Side-chain substitutions in a minibinder against a kinase-like protein

The starting design is a 73-residue, three-helix minibinder that lies against a largely helical face of a protein kinase-like protein from Victivallis vadensis. All structures and binding outcomes here come from computation, not experiment.

Target sequence: MEYKTGDVIGAYRLLEQCGKGSFGQVFLAENLFSGQTVALKLLMGTGKAMQKELARLIRFRSCRHPNLLPILHIDKVDNRLYYTVPPADNLTPGEGYSADTLAHRLSSRGPLPASEVMAMTVELLAGLKELHRHKLMHRNIKPDNILWLNRQAVLADVGLVRNHADAGACGSPGFMPEDV

Starting binder: SDNLRKYDEVEREVDEIIKDAEDEAAEGKKDKKPAKKFHKNVKETIKQILKILREYMSDEDYKEIIKERKKRR

Here is the predicted structure of the unmutated complex.
């Protein structure tokens, strides 16, 4: 079942769809009690696939670091897993919401200054170091999965993080398989 | 320059991450297969990040960093 703007999932009202693919859907959403805006990622997997994703999310949630996108809430709806995270910074204030991702920076500006790229890289390596301490691998590092939160670069797309045993199946450089 | 200093910092962090994975693989665990696979996957992940750094940095800035780095050697 596909969800739409205006639908309610748990305590959240869906405001705007930000993404869709074989993985599921991503929405901007509002907590109905607090009014806090979040990004809500609704996954497609059920049964065993859902349980594997839940275990990974729980492990990832324990990896708290400024350069890793924090998980705010994990729950389920209609036998599908969803979780919430802070929304990325807005790249286009005053022109609606555009998530500040490396992909969006590149599409608007082209190649970036060395200082910006290297500052970003140091921050991403710090986040990776924390994931690796917990035996987690991020198998899909690409411009779409790098975003800015409170002006710091963070690794996103937490549903694609796998333990070290799973990550070997996706070893091709430059292109990660279907789980994005 | 600040760019060269930052590039050296990137290299140090890369080296540390790879070394930590190598040390873990060498610890002599009963089943070494997951640790060796982890080490390989760490290297591939680092390659992805370095590809992003190289591919999305301006060519002029990159050339200047590499030139400056060679002078120090």
């Amino acid at each position: 079942m596909e969800y739409k703007t205006g639908d309610v999932i748990g305590a959240y009202r869906l405001l705007e769809q930000c993404g869709k693919g074989s993985f599921g859907q991503v929405f901007l959403a509002e907590n109905l009690f607090s009014g806090q805006t979040v990004a809500l990622k609704l996954l497609m997997g059920t049964g065993k696939a859902m349980q594997k994703e839940l275990a990974r999310l729980i492990r990832f949630r324990s990896c708290r670091h400024p350069n890793l996108l924090p998980i705010l809430h994990i729950d389920k709806v209609d036998n599908r897993l969803y979780y919430t995270v802070p929304p990325a910074d807005n790249l286009t204030p005053g022109e609606g919401y555009s998530a500040d991702t490396l992909a969006h920076r590149l599409s608007s500006r082209g190649p970036l200054p060395a200082s910006e790229v290297m500052a970003m890289t140091v921050e991403l390596l710090a986040g990776l170091k924390e994931l690796h301490r917990h035996k987690l691998m991020h198998r899909n590092i690409k411009p779409d999965n790098i975003l800015w939160l409170n002006r710091q670069a963070v690794l996103a797309d937490v549903g694609l993080v796998r333990n070290h045993a799973d990550a070997g199946a996706c070893g091709s450089p430059g292109f990660m398989p279907e789980d994005v | 320059s600040d760019n060269l200093r930052k590039y050296d910092e990137v290299e140090r962090e890369v080296d540390e991450i790879i070394k930590d994975a190598e040390d873990e693989a060498a610890e002599g665990k009963k089943d070494k297969k997951p640790a060796k696979k982890f080490h390989k996957n760490v290297k591939e992940t680092i390659k992805q990040i370095l590809k992003i750094l190289r591919e999305y940095m301006s060519d002029e800035d990159y050339k200047e960093i590499i030139k400056e780095r060679k002078k120090r050697r």

The binder's first helix runs along target M118, T121, V122 and L125 and forms salt bridges with K129 and K135. Its second helix stretches from target H132 and M137, past I141, to L106. The following loop meets the backbone of target L112, and the third helix rests on A114 and M118. Each variant is built on the best design so far, the current lead, and substituted positions always belong to the binder.

Following Y to H at position 7, V to E at position 10 and E to I at position 13, the binder is predicted to bind far less tightly than the starting design. No reliable pose emerges. Originally, Y7 touches target M118, V10 touches T121, and E13 pairs with K129. Burying a charge while removing a salt bridge could explain the loss, though the substitutions cannot be judged separately.

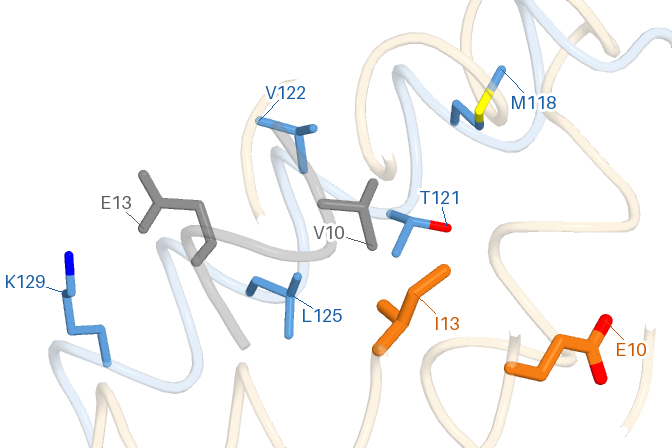
V to E at position 10 and E to I at position 13, overlaid on the earlier pose near target M118, T121, L125 and K129, with old side chains gray, new ones orange and target residues blue. Only one of the repeated predictions is pictured each time, with dashes for its possible hydrogen bonds; some don't hold up in repeat predictions, and the text doesn't count them.

The predicted affinity conferred by E to Q at position 44 and I to V at position 52 trails that of the current lead. Position 44 makes no stable contact either way. I52 rests against target I141 and K142, whereas valine, one carbon smaller, only grazes I141 and its neighbors, which suggests looser packing.

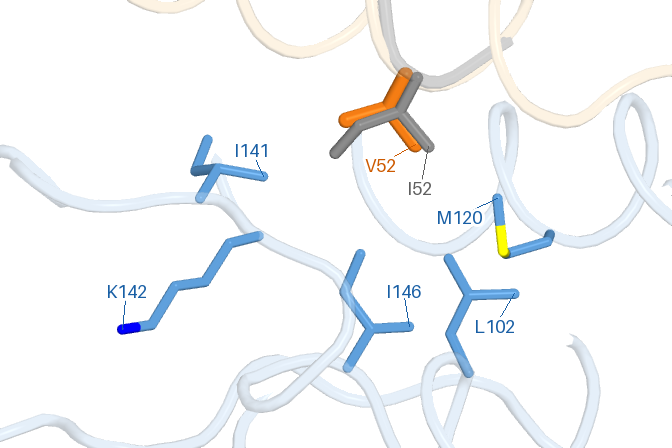
I to V at position 52, with target L102, M120, I141, K142 and I146.

With S to V at position 58 and D to A at position 61, the binder is a weaker predicted hit. V58 keeps the backbone hydrogen bond to target L112 and adds contact with P111. Alanine, however, cannot reproduce the hydrogen bond from D61 to the backbone of target A114, and binder I49 loses target L128. These losses may outweigh the new contact.

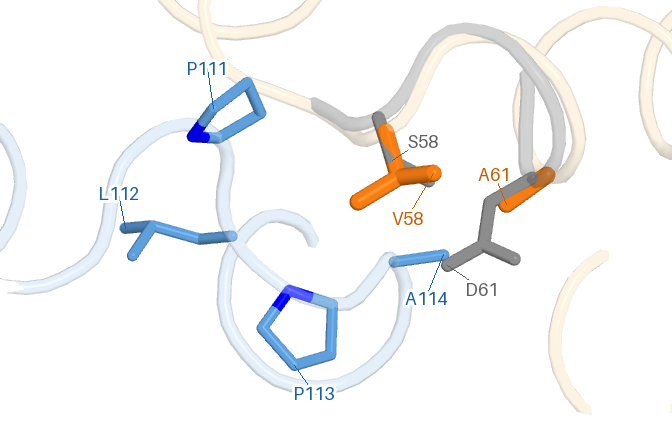
S to V at position 58 and D to A at position 61, beside target P111 through A114.

With D to Y at position 61 and I to V at position 65, modelled affinity decreases sharply. Tyrosine still touches target A114 but lacks the aspartate's hydrogen bond, while V65 and binder N3 both lose contact with target M118. The third helix probably loses polar and nonpolar support together.

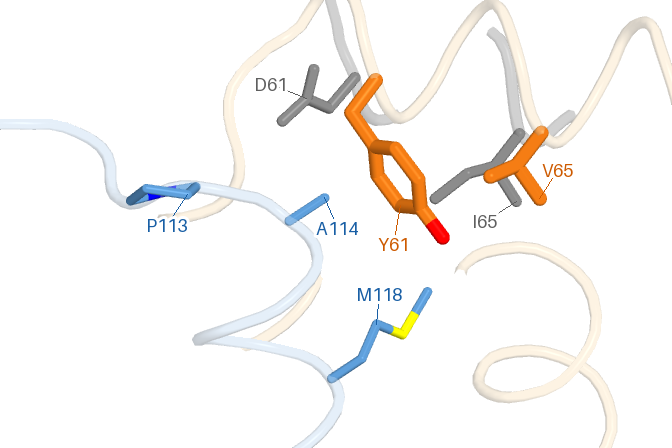
D to Y at position 61 and I to V at position 65, near target P113, A114 and M118.

Set against the current lead, E to Y at position 9 with N to L at position 41 is computed to be about equivalent. The new side chains keep the old partners, target V122 and M137 respectively, although binder I49 loses target L125. Added hydrophobicity brings no evident benefit, and the starting design remains the lead.

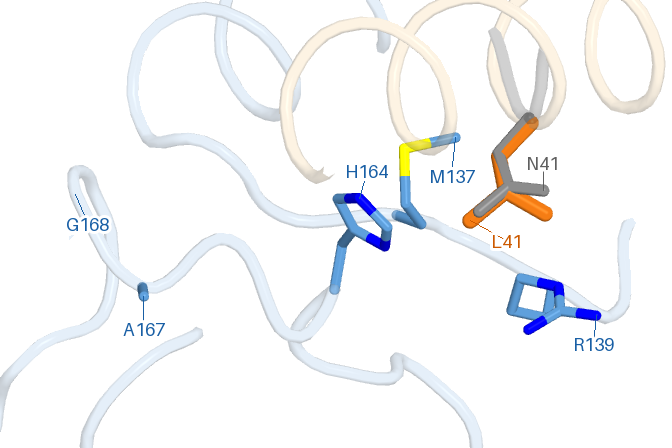
N to L at position 41, with target M137, R139, H164, A167 and G168.

For K to M at position 6 and K to A at position 47, the predicted result is a gain in binding. K6 touches only target M118, but methionine also reaches S115 and A119, plausibly because an uncharged, flexible chain settles better on this mostly nonpolar patch. Position 47 has no stable contact before or after, so M6 is the likelier contributor. Both substitutions are carried forward.

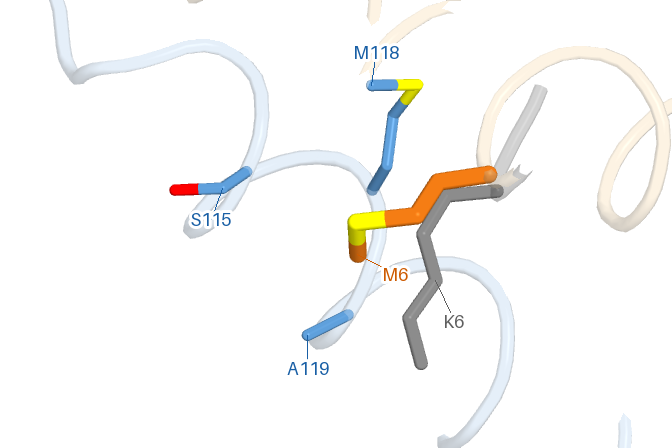
K to M at position 6, beside target S115, M118 and A119.

Following I to L at position 49, I to V at position 52 and S to I at position 58, the binder is expected to bind more tightly. L49 gives up target L128 for T121 and L124 while keeping L125 and I141. I58 retains the backbone bond to target L112 and packs along P111 through P113, and binder Q48 gains a hydrogen bond to the backbone of target R139. V52 again makes only light contact, so the other two substitutions may be compensating for it. All three enter the lead.

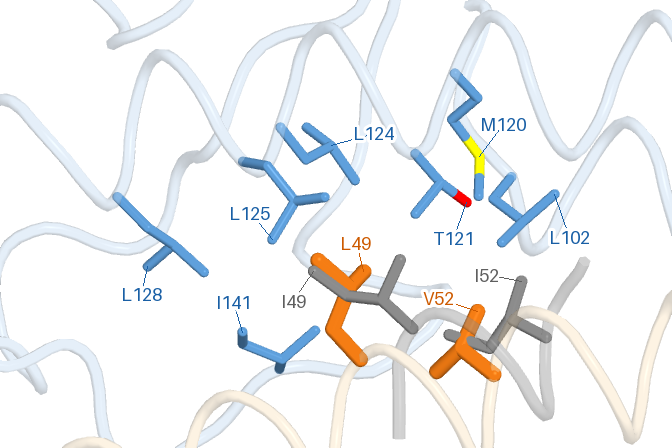
I to L at position 49 and I to V at position 52, among target residues including T121, L124, L125 and I141.

The modelled affinity conferred by N to G at position 41 and A to V at position 47 falls below the lead's. In the lead, N41 packs against target M137 and hydrogen-bonds to the backbone of A167. Glycine loses the bond and most of the packing, and it tends to destabilize helices. Position 47 remains out of contact.

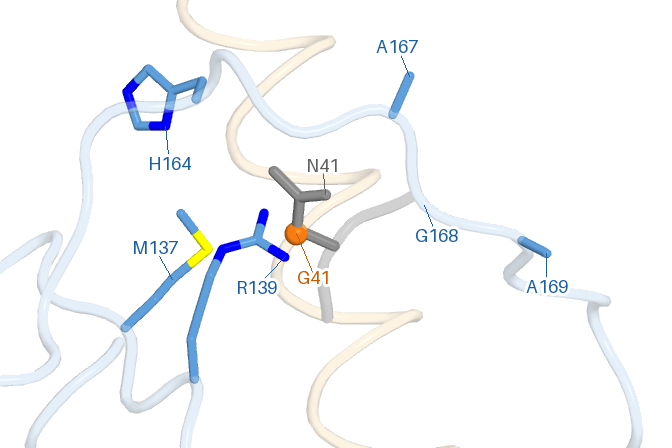
N to G at position 41, near target M137, R139 and A167.

With V to A at position 10 and V to R at position 52, the binder is a much weaker predicted hit. V10 sits against target M118 and T121, which alanine scarcely reaches. Arginine brings a long, charged chain to a largely nonpolar site and only brushes target I141 and P143. Despite some new contacts elsewhere, binder T45 loses target L128 and its bond to the H138 backbone, suggesting a wider disturbance.

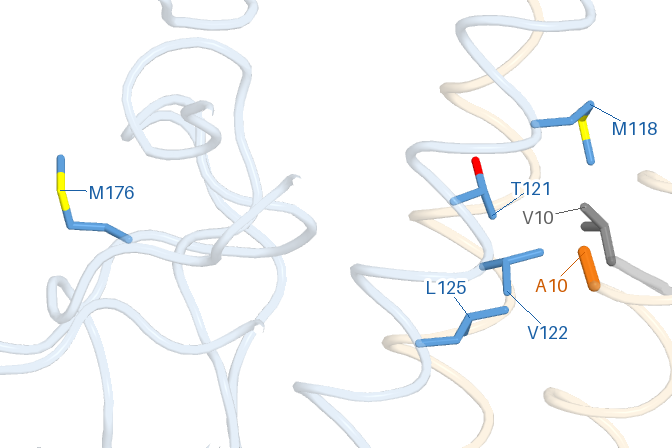
V to A at position 10, facing target M118, T121, V122 and L125.

With N to Y at position 41 and K to H at position 70, predicted affinity decreases. Position 70 makes no lasting contact. Y41 trades the bond to target A167 for hydrogen bonds to H132 and the H138 backbone, but binder T45 and Q48 lose their bonds to target H138 and R139, and binder F38 loses target K135. The ring apparently gains its contacts at its neighbors' expense.

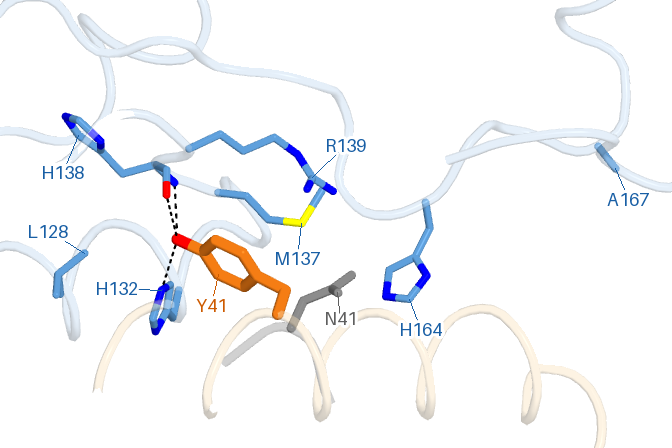
N to Y at position 41, with target H132, M137, H138 and A167.

Compared with the lead, D to L at position 15, V to S at position 42 and Q to V at position 48 together give far worse computed binding. Position 15 stays off the interface. Serine weakens the packing of V42 against target H132 and M137, and valine cannot make the hydrogen bonds from Q48 to the R139 and I141 backbone. Either loss could be responsible.

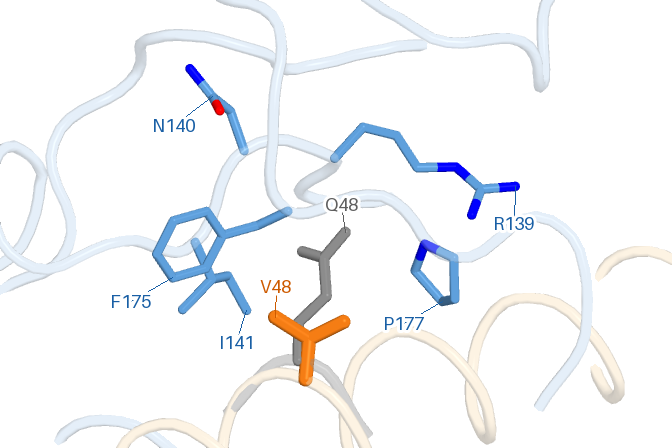
Q to V at position 48, near target R139, N140, I141 and F175.

For E to D at position 9 and D to Y at position 61, the predicted result is a large loss of binding, with no dependable pose. In the lead, E9 touches target V122 and D61 bonds to the A114 backbone. Every variant replacing D61 has fared worse, which points to that bond, although none changes this position alone.

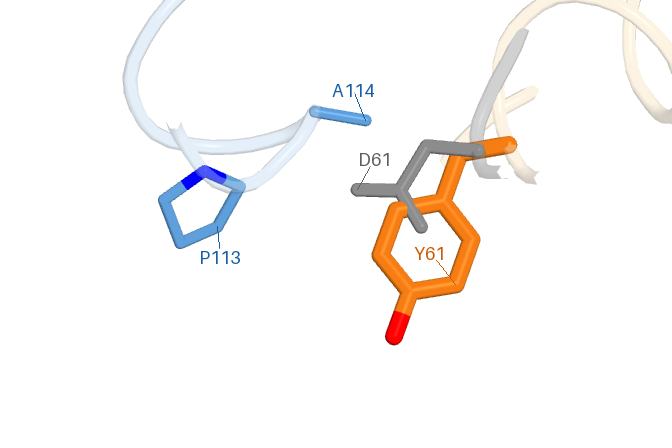
D to Y at position 61, beside target P113 and A114.

Following V to L at position 42 and R to K at position 73, the binder is predicted to bind much less tightly. Position 73 has no stable contact. L42 keeps target H132 but loses M137, and binder Q48 loses its bond to target R139. Since serine also accompanies a loss here, the site may need valine's compact, branched shape.

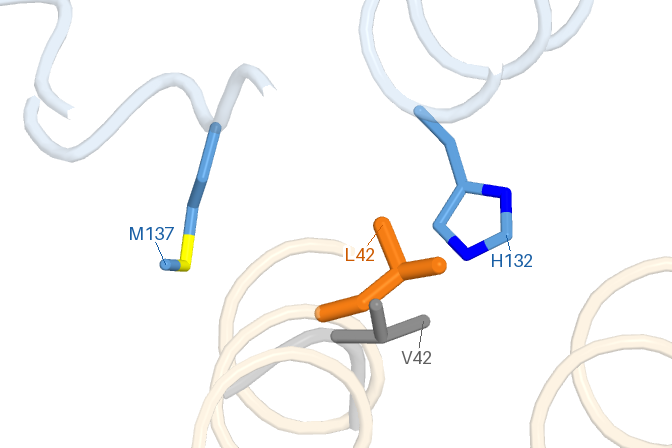
V to L at position 42, against target H132 and M137.

The predicted affinity conferred by Y to A at position 56 and M to I at position 57 exceeds that of the lead. Y56 touches target L106 and P143, whereas A56 touches L102, L106 and V117, keeping the backbone bond to L112. I57 retains target A114 and V117 but releases M118, and binder V52 now packs against target P143. Removing the ring may let the helix end sit closer. Both substitutions are kept.

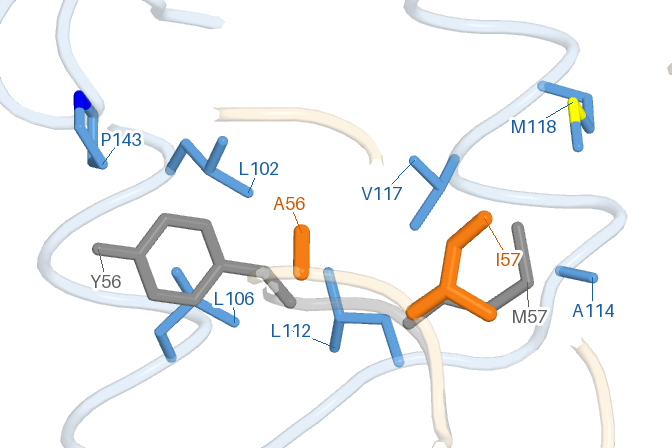
Y to A at position 56 and M to I at position 57, with target L102, L106, A114, V117 and P143.

With A to Y at position 47, V to Y at position 52 and L to Y at position 53, the binder is a far weaker predicted hit. Y47 finds no steady partner. Y52 adds target L102, K142 and I146 to its contacts, and Y53 adds M118, yet binder Q48 loses its bond to target R139. The rings probably crowd a surface better suited to smaller aliphatic groups.

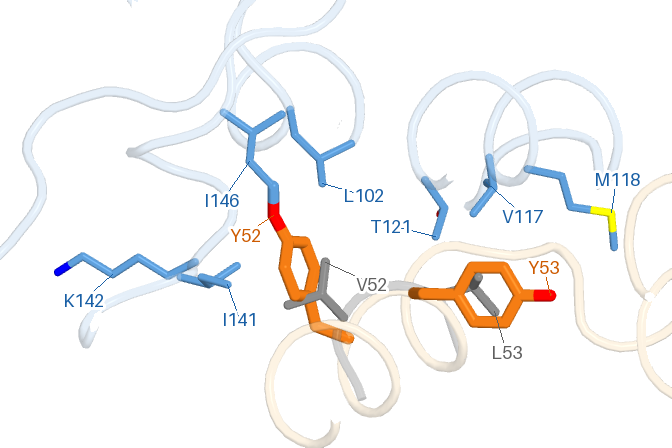
V to Y at position 52 and L to Y at position 53, with the old binder overlaid on the new pose near target V117, T121 and I141.

With E to G at position 24, R to K at position 54 and A to G at position 56, modelled affinity is roughly maintained. G24 forfeits the salt bridge to target K135, position 54 stays out of contact, and G56 loses its packing but keeps the backbone bond to target L112. Those lost contacts appear dispensable in this setting, and the lead is unchanged.

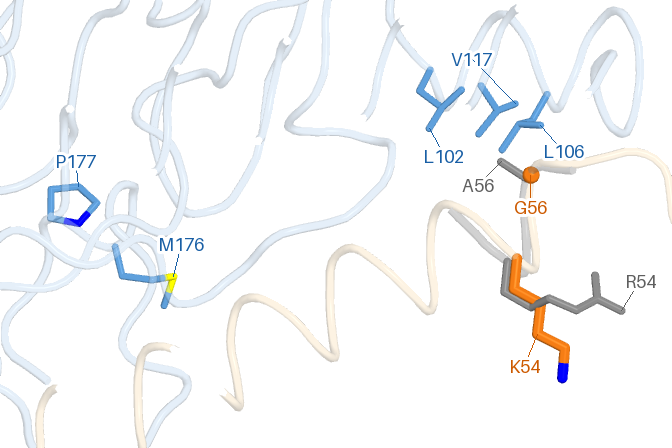
A to G at position 56 and R to K at position 54, with target L102, L106, V117, M176 and P177.

The best design overall carries M6, A47, L49, V52, A56, I57 and I58. It is predicted to bind far better than the starting design, with a confidently modelled interface.

Final binder: SDNLRMYDEVEREVDEIIKDAEDEAAEGKKDKKPAKKFHKNVKETIAQLLKVLREAIIDEDYKEIIKERKKRR

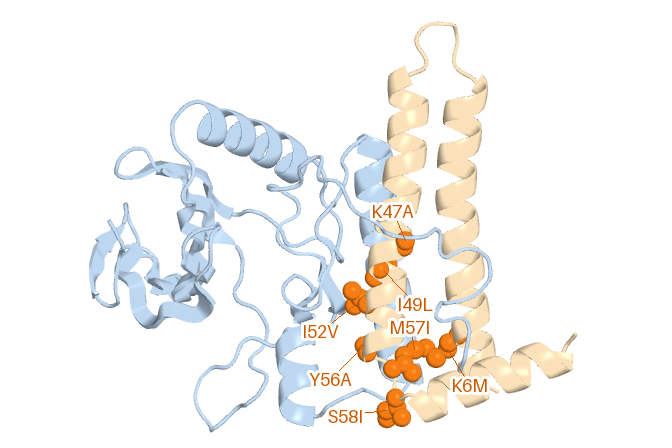
The final complex, with the target pale blue, the binder pale orange and side chains that differ from the start as orange spheres.

The predictions favor moderately sized nonpolar side chains along the target's surface from V117 to L125: methionine at binder position 6, valine at 10, leucine at 49 and 53, and isoleucine at 57 and 65. They also favor valine at 42 against target H132 and M137, valine or isoleucine at 52 against I141, a small residue at 56, and isoleucine at 58 along P111 through P113. The polar contacts most worth preserving appear to be those from binder T45, Q48 and D61 to the target backbone, with the backbone bonds to target L112 and perhaps the salt bridge from binder E13 to target K129. Because the substitutions come in groups, each preference is an inference. Together they argue against charge at binder positions 10 and 52, tyrosine at 41, 52, 53 and 61, glycine at 41, and shrinking the side chains at 10, 42 and 65.